Target, a PepSY domain-containing protein: MHAHRSTPSFSKVIFRLFTITTLIFLTYFGYSTFAEHDPIKERLYELGYPDQGFIFTNSTIKWADGHLTIVQGTYIEDYPVTAEQAYEIARQYLASYNKKLEKYNYKLYPDKETLTEKEKDGQRYWVFELKLKTGNSDFFAGFIWVNRKTGTVSVKGLLG

Starting minibinder, 77 residues: SEEKEKELAKALAFYLENLVIAATIAYDFGETEETVIENAKGVTKAKFDDYPEYLDEILEIVVEKIEEVFEYLDANN

Here is the predicted structure of the unmutated complex.
């Protein structure tokens, strides 16, 4: 005779893991979200792209230190997907995953603060870490890649 | 070095916590142990790409953890 009341051990494991992680993240998030910022622009600056001093005038980039780069139209056309567009494409792609996760009140999202670029097989990508939001805590769940030329999405995720 | 190994051990411990959560969710969705292991190997290689000299050992630990999770869940369902 199996007791129908076998409580899901799943929630006990999840609860203990979340307690430790929640305390760490609450401390960090409380400190980090105090100031207004644009995480994608900050990551682009760290990756060597122009910052807010950038001026795009007549196909010319003016960098924050004052030097100029002439941008060829073909170069812009080669990689039309911006980091901001990649974030939104990734969010929309995850909608079907998130429909399955609704019953747990969980959400997968691309983490803007992890934006990086990767090259593979001669193609360039925007890459975000995937995070699984479970209430007030976020857990690493994999990576999401957006092709900078085509906008094609590839997920390398712990949930598939 | 000893410092690199200490940093790896800490990162791996947090990763394994995330792995248990993910594997448990995948089990509830009806995914097979084989599929969960295959997904986790891919993510692990990308996550620990700064530790190539330890990768085989890391992968062994990851697979063993998933096997433990599935064994536990099978026994309790």
């Amino acid at each position: 005779m199996h007791a129908h009341r076998s409580t899901p051990s799943f929630s006990k494991v999840i609860f203990r893991l979340f307690t430790i992680t929640t305390l760490i993240f609450l401390t960090y998030f409380g400190y980090s979200t105090f100031a207004e910022h644009d995480p994608i622009k900050e990551r682009l600056y760290e990756l060597g792209y122009p910052d807010q001093g950038f001026i795009f005038t007549n196909s010319t980039i003016k960098w924050a230190d004052g030097h100029l780069t002439i941008v060829q139209g073909t170069y812009i056309e080669d990689y039309p997907v911006t980091a901001e567009q990649a974030y939104e494409i990734a969010r929309q792609y995850l909608a079907s995953y998130n429909k399955k996760l609704e019953k747990y009140n969980y959400k997968l999202y691309p983490d803007k603060e992890t934006l990086t670029e990767k090259e593979k097989d001669g193609q360039r990508y925007w890459v975000f870490e995937l995070k699984l939001k479970t209430g007030n805590s976020d857990f690493f769940a994999g990576f999401i890649w957006v092709n900078r030329k085509t906008g094609t999405v590839s997920v390398k995720g712990l949930l598939g | 070095s000893e410092e690199k190994e200490k940093e790896l051990a800490k990162a791996l411990a947090f990763y394994l916590e995330n792995l248990v959560i993910a594997a448990t969710i995948a089990y509830d969705f009806g995914e097979t142990e084989e599929t969960v292991i295959e997904n986790a190997k891919g993510v692990t290689k990308a996550k620990f790409d700064d530790y190539p000299e330890y990768l085989d050992e890391i992968l062994e630990i990851v697979v063993e953890k998933i096997e433990e999770v599935f064994e536990y869940l099978d026994a309790n369902n």

The site combines target strands bearing Phe139, Phe140 and Phe143, loop residues Tyr106, Leu158 and Leu159, and a helical stretch from Lys100 to Tyr104. The binder meets this largely hydrophobic surface with two helices. Every substitution is in the binder, and every residue numbered 100 or above belongs to the target.

All structures and binding outcomes here are predicted, not measured. Each design is made from and compared with the baseline, the best sequence so far.

The first design is I21W, on helix 1, where Ile21 rests against target Phe139. Predicted binding is lower, so the start remains the baseline. Trp21 keeps Phe139 and also reaches Tyr106 and Thr134, so the contacts alone do not explain the loss.

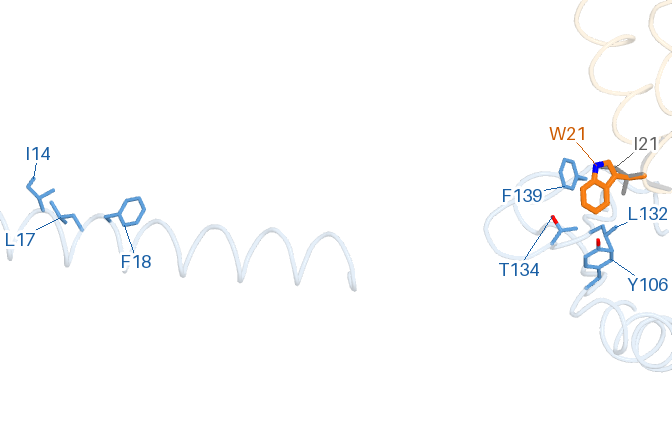
I21W near target Tyr106, Thr134 and Phe139, with the old side chain gray, the new one orange and target residues blue. Each close-up shows one of several predicted models, with close polar atoms joined by dashes; some don't hold up in repeat predictions, and the text doesn't count them.

V43L changes a helix 2 valine nestled against target Phe140, Gly142, Lys156, Gly157 and Leu158. The variant is predicted to associate far less readily than the baseline. No reliable bound arrangement emerges. Opposite two glycines, the helix probably lies too near the target backbone to accommodate leucine.

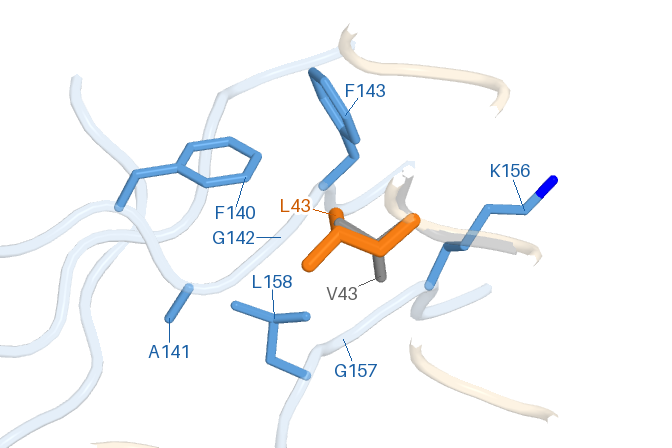
V43L laid onto the earlier pose, beside target Phe140, Gly142 and Gly157.

A26L replaces a helix 1 alanine that only grazes target Leu159. The computed verdict is a greatly impaired binder, with no dependable placement. Alanine's sparse contact may mark a gap too narrow for a larger side chain.

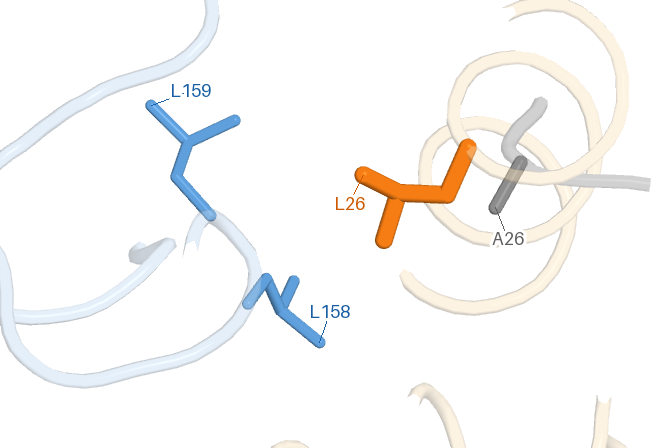
A26L beside target Leu158 and Leu159.

V43M puts a flexible, unbranched side chain in place of the valine facing target Gly142 and Gly157. The modelled interaction is greatly weakened, and the binder's position is uncertain. Like leucine, methionine is hydrophobic but longer than valine, which suggests limited room.

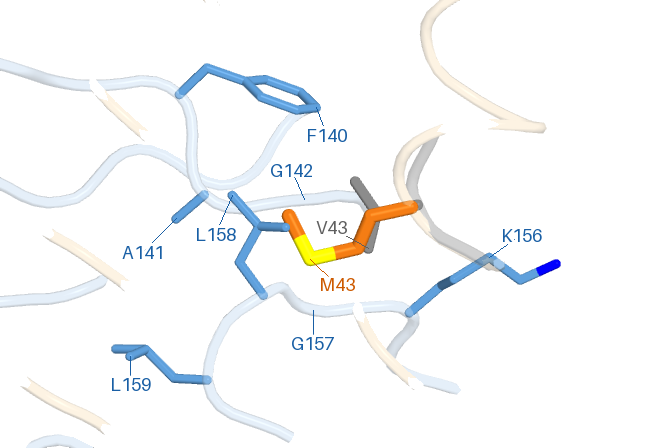
V43M laid onto the earlier pose, near target Gly142, Gly157 and Leu158.

F14K changes Phe14 on helix 1, which has no consistent target contact. Predicted binding is higher, and F14K joins the baseline. Lys14 has no consistent partner either, so contacts do not account for the gain. A charged side chain may simply suit an exposed position better.

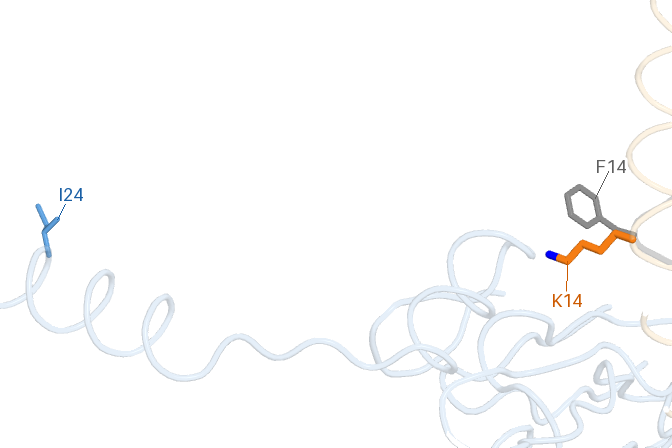
F14K shown with target Ile24.

N18Y enlarges Asn18, which lies on helix 1 against target Phe139. This variant is expected to associate far less readily than the baseline. Yet Tyr18 touches Phe139, Phe140, Ala141 and Leu158 and hydrogen-bonds to the Ala141 backbone, while binder Ala22 gains Leu159. These additions leave the loss unexplained, though fitting the ring may carry a steric cost.

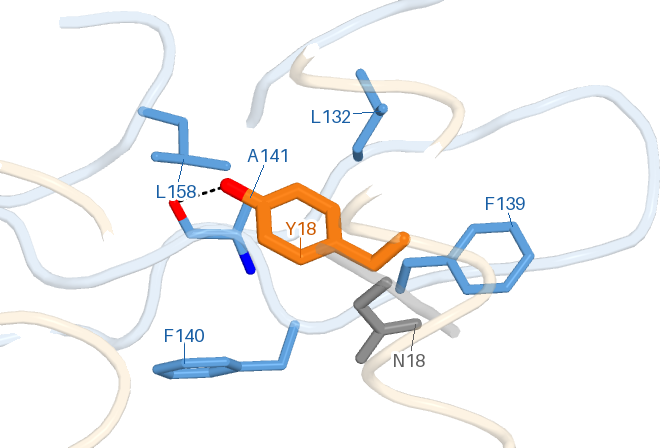
N18Y among target Phe139, Phe140, Ala141 and Leu158.

V43A+A46K alters helix 2, where Val43 meets target Phe140 and Lys156 through Leu158, and Ala46 meets Phe143. The prediction is a severely impaired binder that cannot be placed with confidence. Lost valine packing, a long charged side chain beside Phe143, or both could be responsible.

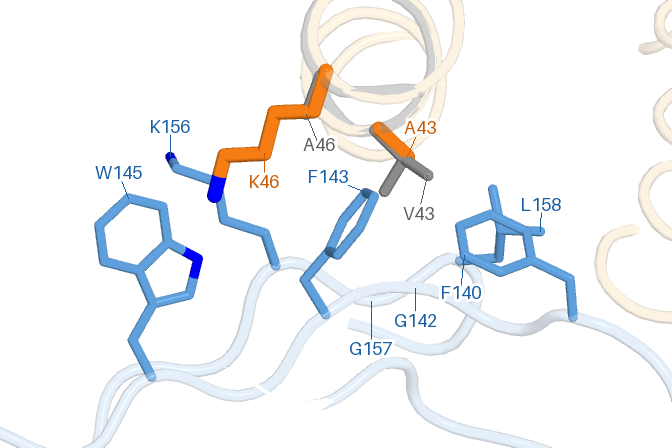
V43A+A46K laid onto the earlier pose, with target Phe140, Phe143 and Leu158.

F29D+K47A spans both helices: Phe29 on helix 1 contacts target Lys100 and Tyr104, and Lys47 on helix 2 lies along Phe140 and Phe143. The computed interaction is greatly weakened, leaving no trustworthy geometry. Each substitution removes nonpolar surface, which plausibly loosens both ends of the interface, but their effects cannot be separated here.

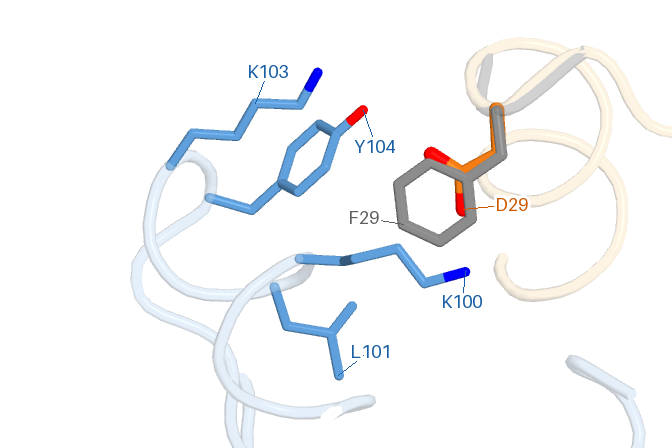
F29D laid onto the earlier pose, facing target Lys100, Leu101, Lys103 and Tyr104.

I25M replaces the helix 1 isoleucine seated against target Tyr106 and Leu159. Predicted binding is far lower, and no clear binding mode appears. Since methionine is also greasy, the compact, branched shape of isoleucine seems to matter.

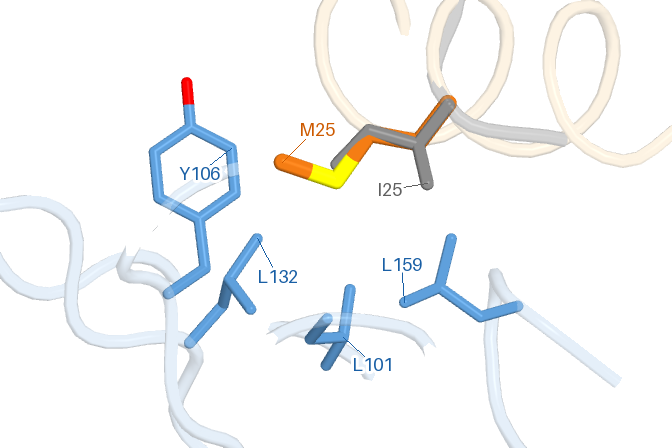
I25M laid onto the earlier pose, near target Leu101, Tyr106 and Leu159.

A22M+N39W enlarges Ala22 on helix 1, which sits against target Leu158, and Asn39 on helix 2, which skims Gly157 through Gly160. The pair is predicted to associate far less readily than the baseline. The complex is poorly defined. Either bulky side chain might hold the helices away from this target segment.

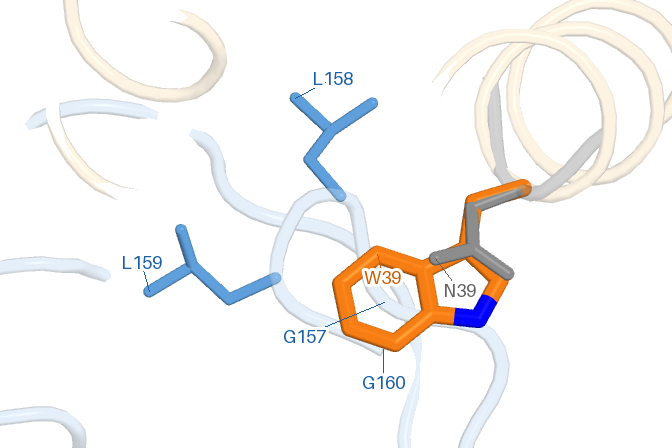
N39W laid onto the earlier pose, beside target Gly157 through Gly160.

N39Q+V43L lengthens that same lightly engaged asparagine, along with the valine beside target Phe140 and Gly157. The modelled verdict is a greatly impaired binder with no settled orientation. V43L alone is strongly unfavorable in the starting sequence and may suffice to explain this, leaving the effect of glutamine unknown.

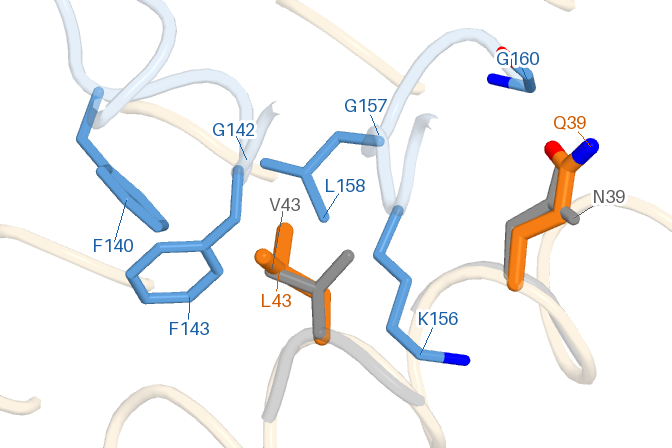
N39Q+V43L laid onto the earlier pose, with target Phe140, Gly157, Leu158 and Gly160.

D28E+K47E changes Asp28 on helix 1, which hydrogen-bonds to target Tyr104, and Lys47, which covers Phe140 and Phe143. The predicted interaction is greatly weakened, and new contacts cannot be assigned reliably. Glu28 may overshoot the hydrogen bond, while Glu47 may repel target Glu129, the salt-bridge partner of Lys47 in the starting model.

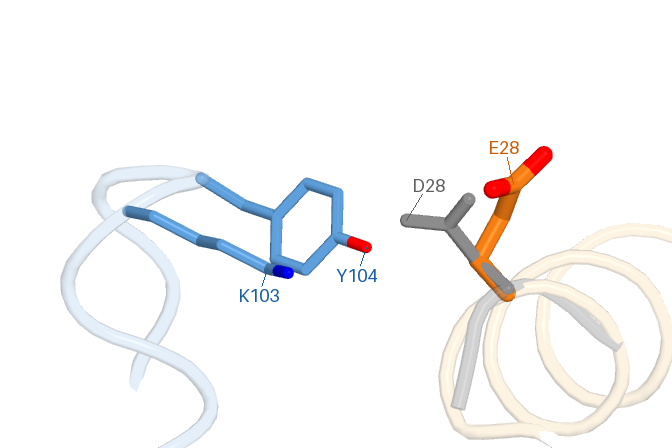
D28E laid onto the earlier pose, beside target Lys103 and Tyr104.

I25E introduces a charge where Ile25 meets target Tyr106 and Leu159. Computed binding is far lower, with no convincing bound structure. Glutamate, like methionine, lacks isoleucine's shape, and it probably adds the cost of burying a carboxylate.

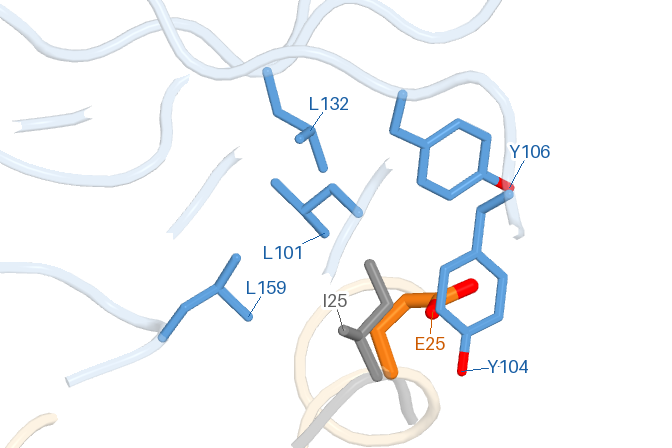
I25E laid onto the earlier pose, among target Leu101, Tyr104, Tyr106 and Leu159.

I21F+F29W changes Ile21, against target Phe139, and Phe29, against Lys100 and Tyr104. The variant is predicted to associate more readily than the baseline, and both substitutions are carried forward with F14K. Phe21 touches Tyr106, Leu132, Thr134 and Phe139. Trp29 lies against Lys100, Leu101 and Leu159 and hydrogen-bonds to Tyr104, while binder Asp28 gains a salt bridge to Lys103. The larger rings probably fill the surface better, with phenylalanine perhaps fitting at position 21 where tryptophan is too bulky. Neither substitution is tested alone, so the credit belongs to the pair.

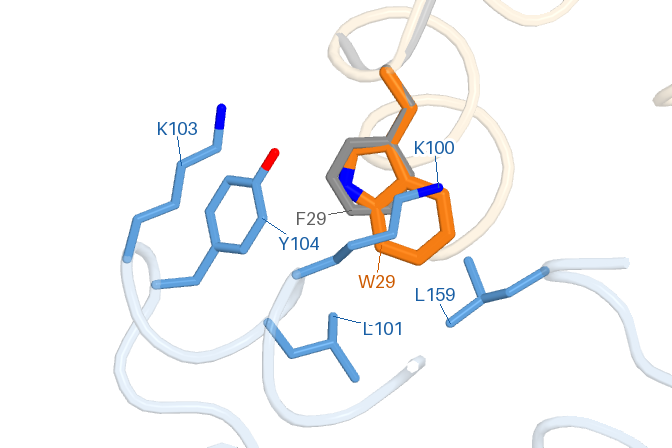
F29W with target Lys100, Leu101, Lys103, Tyr104 and Leu159.

K47Q neutralizes the lysine lying across target Phe140 and Phe143. The computed verdict is an impaired binder. Gln47 retains Phe140 but loses Phe143, suggesting that lysine's long hydrocarbon stem helps span the two rings. Its charge near Glu129 may also contribute.

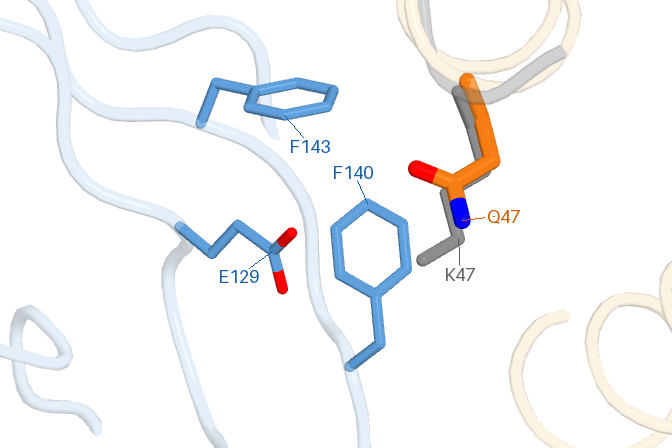
K47Q beside target Glu129, Phe140 and Phe143.

L19A+K47A trims Leu19 on helix 1, which just brushes target Leu158, and the same lysine over Phe140 and Phe143. The modelled interaction is greatly weakened. Ala19 still brushes Leu158, and Ala47 keeps only Phe143. The binder shifts, separating its Asn18 from Phe139 and its Ile25 from Tyr104. Lost lysine packing would fit the other results at position 47, though Leu19 may also support the binder's fold.

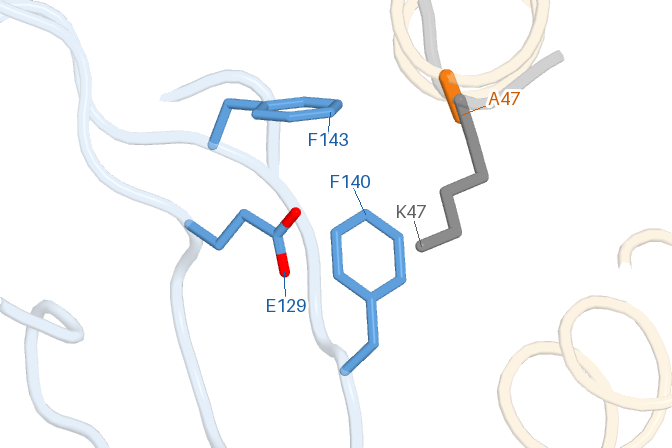
K47A beside target Glu129, Phe140 and Phe143.

The best design overall is F14K+I21F+F29W. It has a confidently modelled interface and is predicted to bind far better than the start.

Final sequence: SEEKEKELAKALAKYLENLVFAATIAYDWGETEETVIENAKGVTKAKFDDYPEYLDEILEIVVEKIEEVFEYLDANN

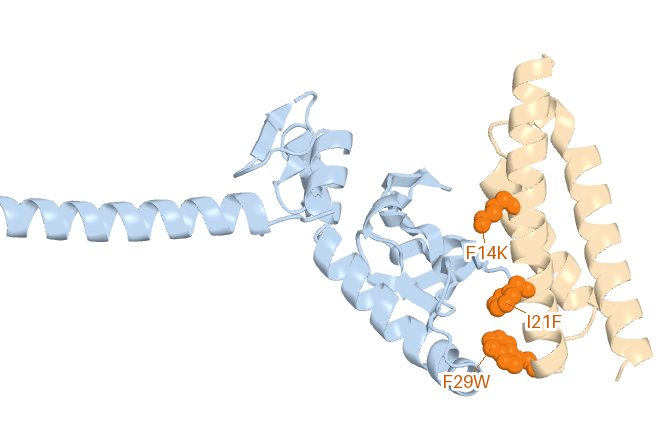
The whole final complex, with the target pale blue, the binder pale orange and the F14K, I21F and F29W side chains as orange spheres.

Against this target, the predictions favor closely fitted hydrophobic packing from both binder helices. On helix 1, they favor the aromatic pair of Phe21, by target Tyr106 and Phe139, and Trp29, by the target helix, with branched Ile25 between them. Asp28 supplies polar links to Lys103 and Tyr104, while Tyr15 and Asn18 cover the Phe139 and Phe140 patch. On helix 2, they favor compact Val43 opposite the target glycines and long, positive Lys47 across Phe140 and Phe143. Outside the steady contacts, lysine is preferred to phenylalanine at position 14.

The predictions argue against longer side chains at 43, leucine at 26, tyrosine at 18, tryptophan at 21, methionine or glutamate at 25, and shortening Lys47. Keeping Ala22, Asn39 and Ala46 small also looks prudent, though that evidence comes only from paired substitutions. Added bulk appears useful only where the target has room for it, and extra contacts alone do not ensure better predicted binding.